# Substitutions in a nanobody against a luciferase domain-containing protein

The target is a luciferase domain-containing protein from a Planctomycetota bacterium.

Target sequence: MSLRAEFERRLLAWPGVSLRPSRFGGEVGFWVGEREFAHFHAGNEVDLRLTRAVVRRLRGELRADPRVEISSGGDWVAVRFPRSKSFERALELAWQAYAAHR

Starting nanobody, numbered sequentially rather than by an antibody scheme: QVQLQESGGGLVQAGGSLRLSCAASEHPETFAGLGWFRQAPGKEREFVAAINNIDGSTYYADSVKGRFTISRDNAKRTQYLQMSSLKPEDTAVYYCAASYLPSDVRNPKKYKYWGQGTQVTVSS

The two are predicted to dock like this:
Amino acid sequence: MSLRAEFERRLLAWPGVSLRPSRFGGEVGFWVGEREFAHFHAGNEVDLRLTRAVVRRLRGELRADPRVEISSGGDWVAVRFPRSKSFERALELAWQAYAAHR
Amino acid sequence: QVQLQESGGGLVQAGGSLRLSCAASEHPETFAGLGWFRQAPGKEREFVAAINNIDGSTYYADSVKGRFTISRDNAKRTQYLQMSSLKPEDTAVYYCAASYLPSDVRNPKKYKYWGQGTQVTVSS
Repeated sequence: MSLRAEFERRLLAWPGVSLRPSRFGGEVGFWVGEREFAHFHAGNEVDLRLTRAVVRRLRGELRADPRVEISSGGDWVAVRFPRSKSFERALELAWQAYAAHR
Repeated sequence: QVQLQESGGGLVQAGGSLRLSCAASEHPETFAGLGWFRQAPGKEREFVAAINNIDGSTYYADSVKGRFTISRDNAKRTQYLQMSSLKPEDTAVYYCAASYLPSDVRNPKKYKYWGQGTQVTVSS
């Protein structure tokens, strides 16, 4: 199973998570209730809606991680997970996006 | 930065009760794992109690089942350990812990954030 397919399976196991059309184009997004908190880019990359408060709290960790890019608005991060170690980090950050919106 | 601080420890006679509190800088429900651990002098830190916030499940070490209760109050940014029927063997420094997505809520090595500890001493 691809890392992308496994990431999707893991998120769908969290209470209230569903796949719905993304507000940011024709791609599918991860939603909790009426709030989109994540969606894939091409390849093994995911955008996570951490919010500004969470990004501020985690700023040092986020800036130190070469697989993470903070959006210009300071509320989303893009996370690459080409290998299993970065996969678990991406999941941890996805949980924080989910927790911020549930 | 995530901060945790325990309170409520002290000296108590065997059979007594104590309630430990852990004040946090974030709401407890932002963490998938919340835990209490303890360490007696010369011993390894051991699991006491945990909540898995993904599904709400609670876990207890066999030595404390039926006597201790873990809980949280999200609005007060606090997690609790209610201890009753205390025994001298419960004497230890108690630590609260939290992690955003620990792979095993009972394993202390899976927790990223820790309090400084509060001493509980149970006299015979």

All structures and binding effects here are computed, not measured, and may be mistaken.

## Step 1: p.Tyr100Arg, p.Pro102Leu, p.Asp104Asn and p.Asn107Asp

What do these four CDR3 substitutions do to the binder's affinity for the target?

Prediction: They lower it sharply. In the starting design, binder Tyr100 hydrogen-bonds to target Arg57, lies against Glu92 and Gln96, and makes a backbone hydrogen bond to Trp95. The other three positions have no lasting contact. The variant cannot be placed reliably on the target. An arginine near Arg57 might be repelled, but no substitution can be singled out.

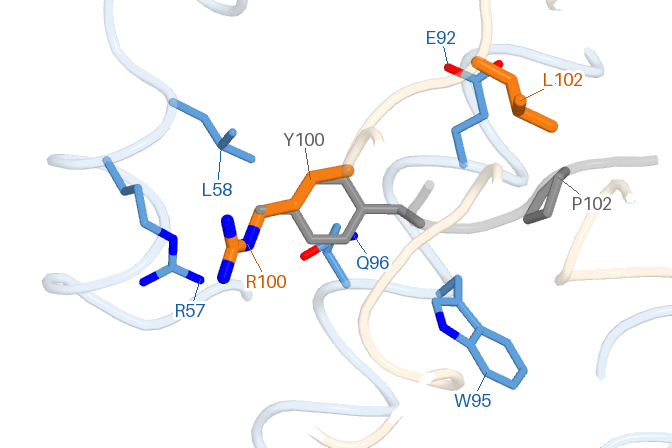
p.Tyr100Arg and p.Pro102Leu near target Arg57, Glu92, Trp95 and Gln96, with old side chains gray, new ones orange and target residues blue. Only one of the repeated predictions is pictured each time, with dashes for its possible hydrogen bonds; the text goes by what most predictions agree on, which may be fewer bonds.

## Step 2: p.Asn53Asp

Does p.Asn53Asp in CDR2 cost us anything in binding?

Prediction: Yes, binding is lost to a clear degree. Binder Asn53 only grazes target Arg102. Aspartate might seem a natural partner for that arginine, yet no dependable binding arrangement emerges, and the contacts do not explain why.

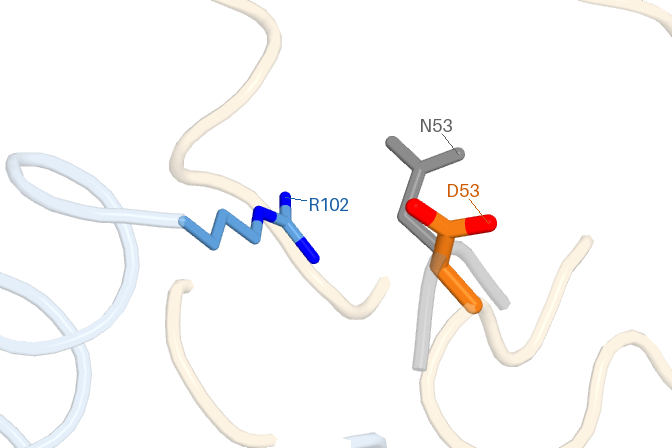
p.Asn53Asp beside target Arg102.

## Step 3: p.Tyr113Lys

What's the verdict on p.Tyr113Lys in CDR3?

Prediction: Unfavourable, with weaker binding. Binder Tyr113 hydrogen-bonds to target Glu61. Lysine could in principle form a salt bridge there, but the variant's placement is uncertain. The rigid ring may position a hydrogen-bonding group better than a flexible chain does.

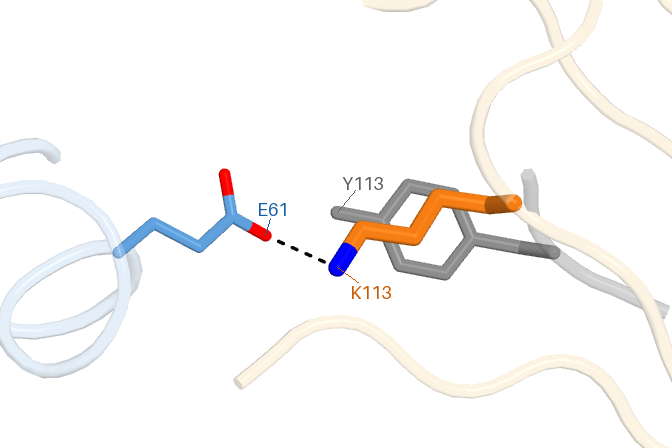
p.Tyr113Lys beside target Glu61.

## Step 4: p.Tyr100Ile

Does p.Tyr100Ile disrupt the binder's association with the target?

Prediction: Yes, association is disrupted, and no clear complex emerges. Isoleucine lacks both the hydroxyl that reaches target Arg57 and the flat ring that rests on Glu92 and Gln96. Hydrophobicity alone appears insufficient at this CDR3 position.

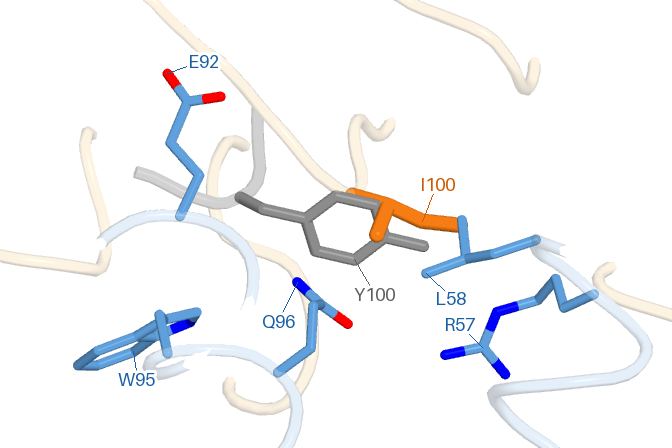
p.Tyr100Ile among target Arg57, Leu58, Glu92, Trp95 and Gln96.

## Step 5: p.Thr30Phe, p.Phe31Tyr, p.Tyr100Asn and p.Leu101Glu

Might you tell me whether these changes to CDR1 and CDR3 make this a weaker binder?

Prediction: Yes, a much weaker binder, with no trustworthy placement. Before the change, binder Thr30 bonds to target Trp95 through its backbone, Phe31 brushes that tryptophan, and Leu101 nestles against Trp14, Leu91, Glu92 and Trp95. Putting a carboxylate in this largely greasy patch is probably costly, but the Tyr100 ring also goes, so the blame cannot be assigned.

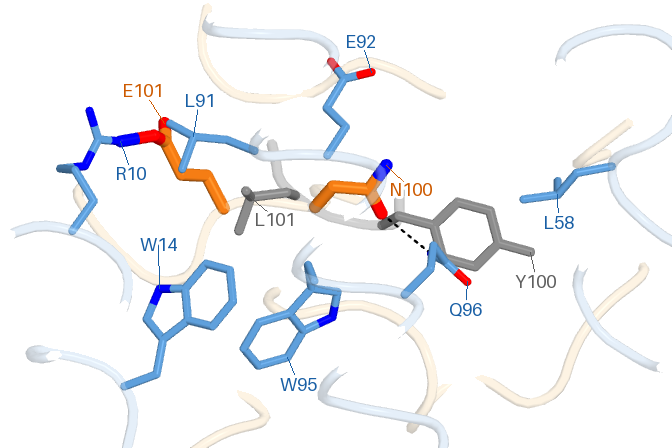
p.Tyr100Asn and p.Leu101Glu near target Trp14, Leu91, Glu92, Trp95 and Gln96.

## Step 6: p.Glu29Asp

What does p.Glu29Asp in CDR1 do to affinity?

Prediction: Nothing meaningful; affinity holds steady. Both residues make a backbone hydrogen bond to target Arg102, which may be why a shorter side chain matters little. The starting design remains the current lead.

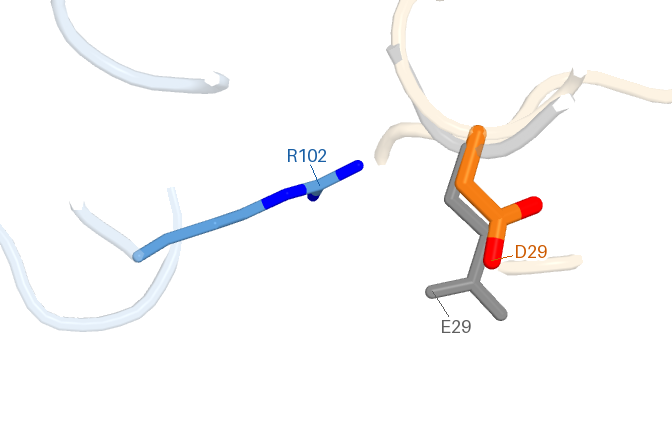
p.Glu29Asp beside target Arg102.

## Step 7: p.Asn53Arg

Does p.Asn53Arg cost us anything in binding?

Prediction: No, it gains a great deal and becomes the current lead. Where Asn53 hardly meets the target, binder Arg53 lies against Trp95, despite the like charge of target Arg102 nearby.

The binder also shifts. Its Thr30 trades a backbone hydrogen bond to target Trp95 for one to Gln96 and now touches Ala99. Binder Ile54 gains a backbone bond to Trp14, while Glu26 loses its packing and salt bridge with Arg57. Arginine often stacks well on tryptophan, but the benefit may owe as much to the new seating as to that contact.

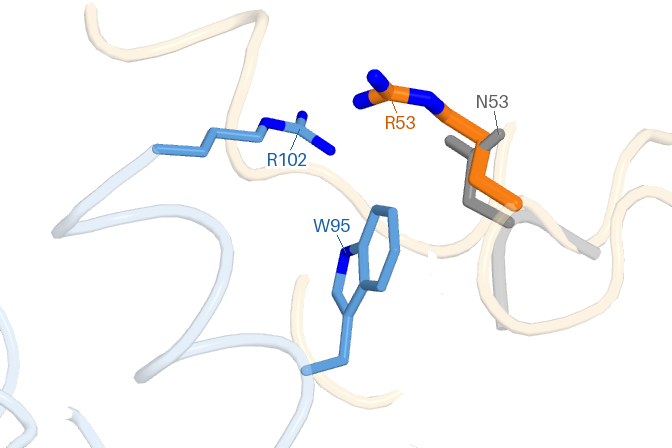
p.Asn53Arg near target Trp95 and Arg102, with the old binder overlaid on the new pose.

## Step 8: p.Tyr100Phe, p.Leu101Phe, p.Pro102Lys and p.Ser103Thr

What's the verdict on these four neighbouring CDR3 substitutions?

Prediction: Highly unfavourable, with much weaker binding. In the reseated lead, binder Tyr100 packs against target Arg57, Leu58 and Gln96, hydrogen-bonding to Arg57 and, through its backbone, to Gln96. Leu101 now sits among Glu61, Arg89, Glu92 and Leu93. Pro102 rests on Glu92, to which Ser103 makes a backbone bond. The variant has no convincing fit, suggesting that this stretch depends on shape, though the individual effects are unresolved.

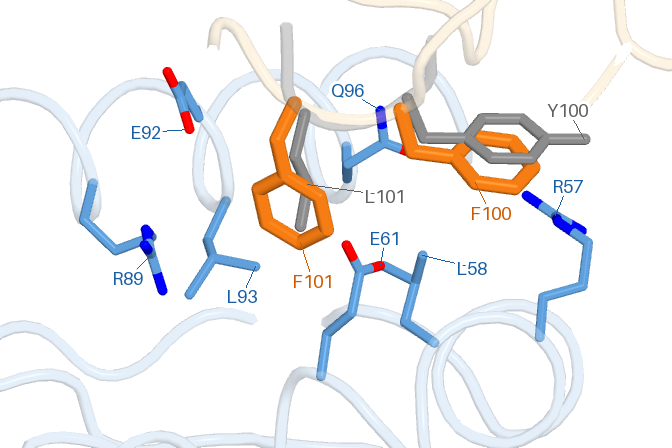
p.Leu101Phe and p.Tyr100Phe among target Arg57, Leu58, Glu61, Arg89, Glu92, Leu93 and Gln96.

## Step 9: p.Ser103Asn

Does p.Ser103Asn disrupt association with the target?

Prediction: Yes, severely. Binder Ser103 makes a backbone hydrogen bond to target Glu92. Asparagine could in principle keep that bond, yet the model finds no reliable complex. Its larger side chain may crowd the site or change the loop's conformation.

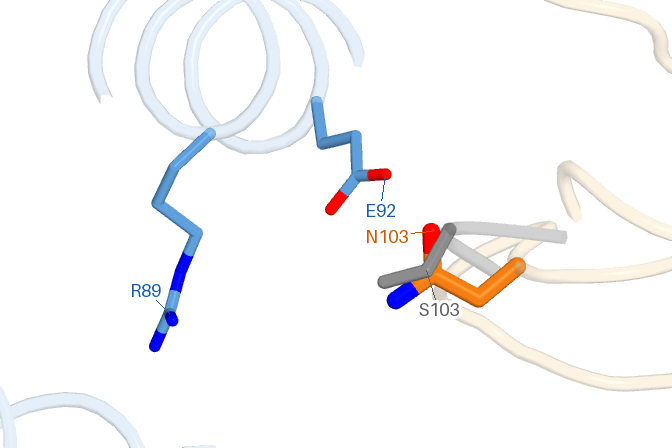
p.Ser103Asn beside target Arg89 and Glu92.

## Step 10: p.Thr30Ala

I was wondering whether p.Thr30Ala in CDR1 makes this a weaker binder.

Prediction: Not weaker; much stronger, in fact, and it becomes the current lead. Binder Ala30 keeps the backbone hydrogen bond to target Gln96 but gives up the packing against Ala99. Binder Glu29 switches its backbone bond from Arg102 to Trp95, and Tyr100 loses its hydrogen bond to Arg57. These contacts do not readily explain so large a gain. Possibly the threonine hydroxyl is poorly suited to the nonpolar surface of Ala99.

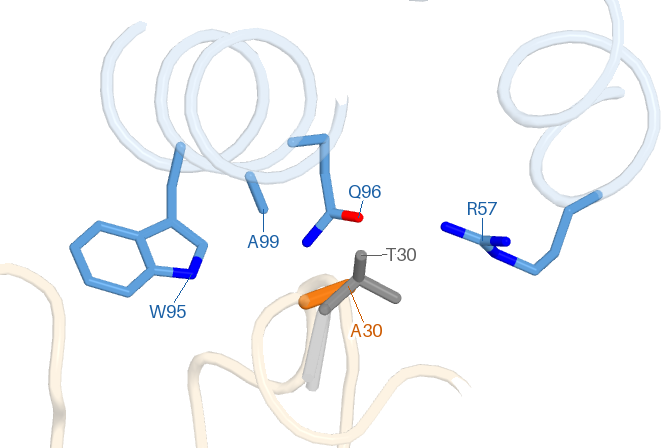
p.Thr30Ala near target Trp95, Gln96 and Ala99.

## Step 11: p.Phe31Pro, p.Tyr100Asp, p.Leu101Ile and p.Ser103Ala

What does this set of CDR1 and CDR3 substitutions do to affinity?

Prediction: It lowers it greatly, leaving the binder's position unresolved. In the current lead, binder Phe31 skims target Trp95, Tyr100 covers Arg57, Leu58 and Gln96, and Leu101 fits among Leu58, Glu61, Arg89, Glu92 and Leu93. Ser103 hydrogen-bonds to Arg89 as well as Glu92. The set removes two rings and a hydroxyl, moves the leucine's branch point and constrains CDR1 with proline. Any of these could contribute.

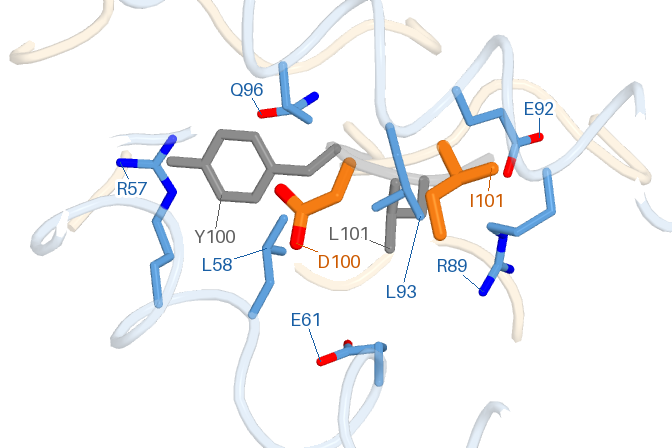
p.Leu101Ile and p.Tyr100Asp near target Arg57, Leu58, Arg89, Glu92 and Gln96, with the variant overlaid on the earlier pose.

## Step 12: p.Glu29Gln, p.Ala32Gly, p.Tyr100Val and p.Lys112Arg

Do these CDR1 and CDR3 substitutions cost us anything in binding?

Prediction: Yes, much binding is lost, and the binder moves. Its Glu29 has a salt bridge with target Arg102 and a backbone bond to Trp95; neutral Gln29 keeps neither. Gly32 only brushes Trp95, where Ala32 packs. Val100 leaves Arg57 and Leu58, lying against Glu92, Trp95 and Gln96. Binder Arg112 pairs with Glu92 instead of the lysine's partner Glu61, and presses against the like-charged Arg89.

Elsewhere, binder Leu101 gains contact with target Leu91, Pro102 with Trp95, and Lys110 with Glu88 through a salt bridge. These apparently cannot offset the losses, which include binder Arg53 leaving Trp95 and Ile54 leaving Trp14.

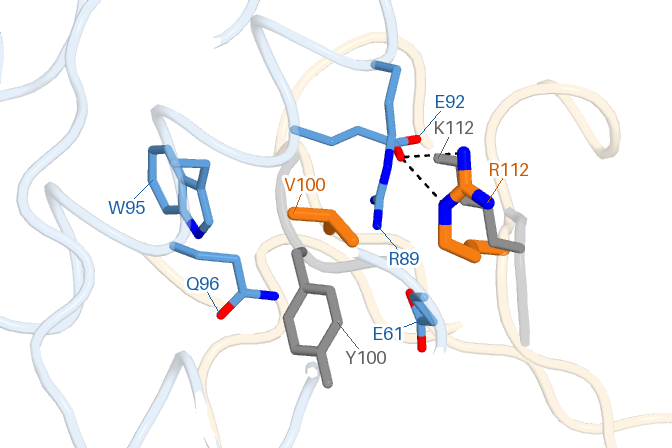
p.Tyr100Val and p.Lys112Arg near target Glu61, Arg89, Glu92, Trp95 and Gln96, with the old binder overlaid on the new pose.

## Step 13: p.Gly56Asp

What's the verdict on p.Gly56Asp in CDR2?

Prediction: Neutral. Binding is essentially unchanged, probably because neither residue holds a contact with the target. Binder Glu29 loses its backbone bond to target Trp95 at no evident cost. The substitution is not carried forward.

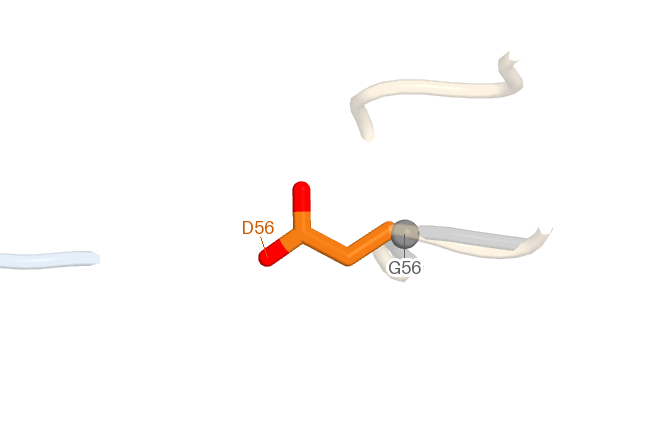
p.Gly56Asp, with no target residue close enough to be drawn.

## Step 14: p.Pro102Glu

Does p.Pro102Glu in CDR3 disrupt association with the target?

Prediction: Yes, association is badly disrupted, with no credible placement. Binder Pro102 rests on target Glu92, with Glu88 nearby. Glutamate brings a negative charge to this acidic surface and removes proline's constraint on the loop. Either could account for the loss.

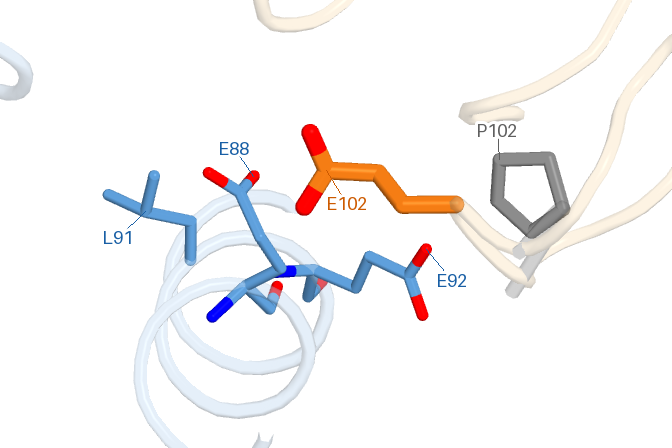
p.Pro102Glu near target Glu88, Leu91 and Glu92, with the variant overlaid on the earlier pose.

## Step 15: p.Ala30Val, p.Arg53Asn, p.Ile54Met and p.Asp55Ser

Could you tell me whether these CDR1 and CDR2 changes make this a weaker binder?

Prediction: Not weaker; clearly stronger, and all four enter the current lead. Binder Val30 keeps the backbone bond to target Gln96 and restores packing against Ala99 without a hydroxyl. Asn53 lies against Trp95 without bringing a positive charge near Arg102, so arginine is not required for that contact in this design.

Binder Met54, like isoleucine, makes a backbone bond to target Trp14 and packs against Trp14, Leu91, Glu92 and Trp95. Ser55 gives up a glancing contact with Arg10. Binder Tyr100 regains its hydrogen bond to Arg57, while Ala32 loses its packing on Trp95. Better nonpolar fit and less repulsion are plausible reasons, but the credit belongs to the set.

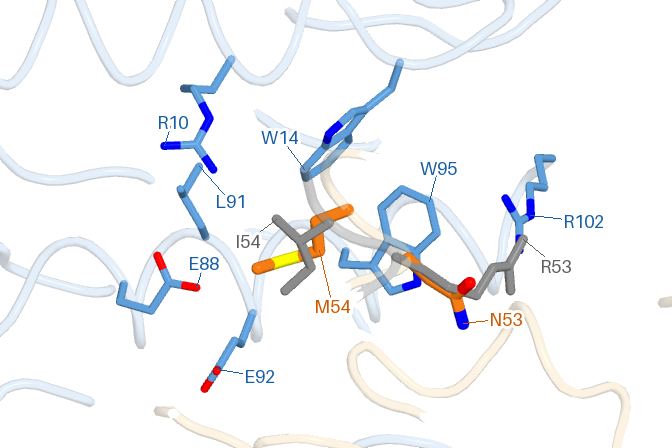
p.Ile54Met and p.Arg53Asn near target Trp14, Leu91, Glu92, Trp95 and Arg102.

## Step 16: p.Ala32Ser, p.Asn53Gly, p.Tyr100Glu and p.Leu101Ser

What do these substitutions across all three CDRs do to affinity?

Prediction: They lower it steeply, and no well-defined complex remains. Binder Ala32 only skirts target Glu92, Trp95 and Gln96, but the others have more to lose. Glycine removes the side chain lying on Trp95, while glutamate and serine replace the ring and leucine that flank Leu58. Lost packing is a likely cause, though it cannot be traced to one position.

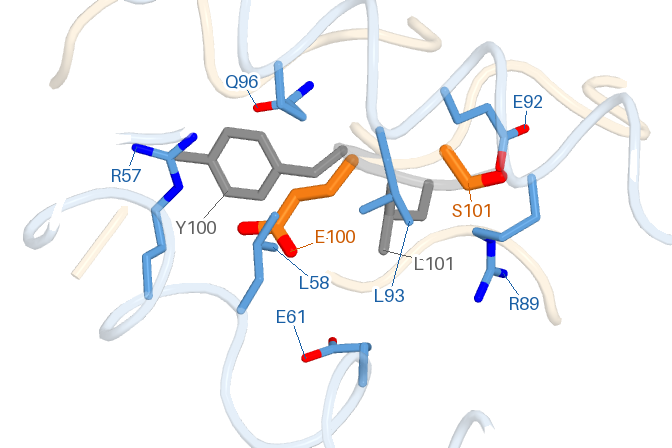
p.Tyr100Glu and p.Leu101Ser near target Arg57, Leu58, Glu61, Leu93 and Gln96, with the variant overlaid on the earlier pose.

## Step 17: p.Tyr100Val

Does p.Tyr100Val on its own cost us anything in binding?

Prediction: Yes, a great deal, and the binder's placement becomes uncertain. Valine is probably too short to span target Arg57, Leu58 and Gln96, and its side chain cannot hydrogen-bond to Arg57. Together with step 4, this suggests that a branched aliphatic residue cannot replace the tyrosine.

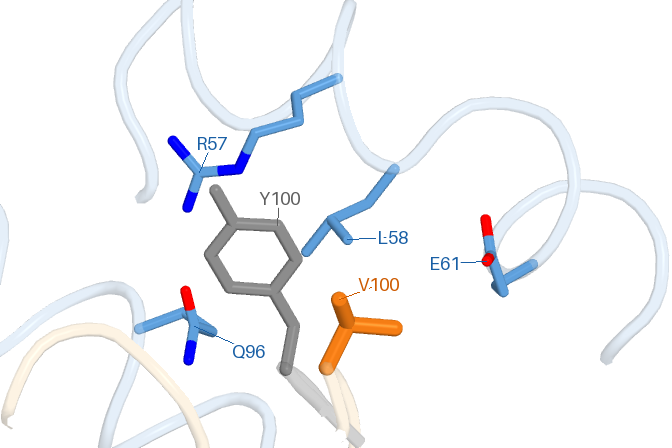
p.Tyr100Val near target Arg57, Leu58, Glu61 and Gln96, with the variant overlaid on the earlier pose.

## The resulting design

The best design comes from step 15. It has a confidently modelled interface and is predicted to bind far better than the starting nanobody. It carries p.Thr30Val, p.Ile54Met and p.Asp55Ser, with position 53 back at asparagine.

Final sequence: QVQLQESGGGLVQAGGSLRLSCAASEHPEVFAGLGWFRQAPGKEREFVAAINNMSGSTYYADSVKGRFTISRDNAKRTQYLQMSSLKPEDTAVYYCAASYLPSDVRNPKKYKYWGQGTQVTVSS

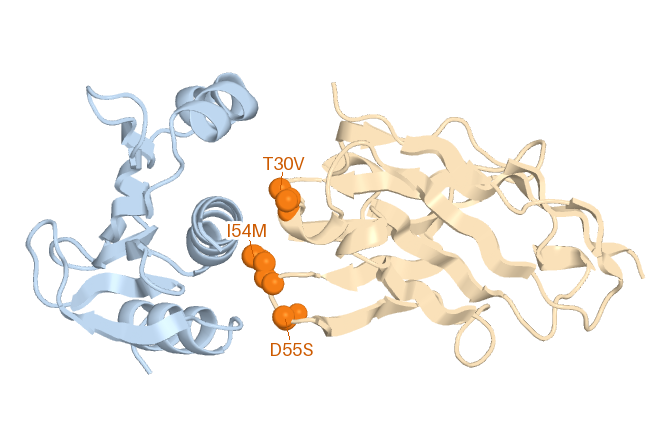
The whole final complex, with the target pale blue, the binder pale orange and side chains that differ from the start as orange spheres.

## What the predictions favour for this target

The predictions favour keeping binder residues 100 to 103 intact. Tyr100 lays a ring across target Arg57, Leu58 and Gln96, and every variant replacing it fares worse. Leu101 supplies nonpolar bulk beside Leu58 and Leu93, although it is never changed alone. Pro102 rests on Glu92, and the small, polar Ser103 bonds to Arg89 and Glu92. Nearby, binder Lys112 provides a positive partner for target Glu61.

In CDR1 and CDR2, the models favour a small nonpolar residue at 30, near target Gln96 and Ala99, and a hydrophobic one at 54, against Trp14, Leu91 and Trp95. Binder position 53 can meet Trp95 with asparagine or arginine, depending on context. Glu29 offers an acid to target Arg102, and aspartate is tolerated there in the starting design.

The predictions argue against isoleucine or valine at binder position 100, acids at 53 or 102, asparagine at 103 and, in the starting design, lysine at 113. An opposite charge nearby is not enough to justify a substitution; shape and nonpolar fit appear to count for more.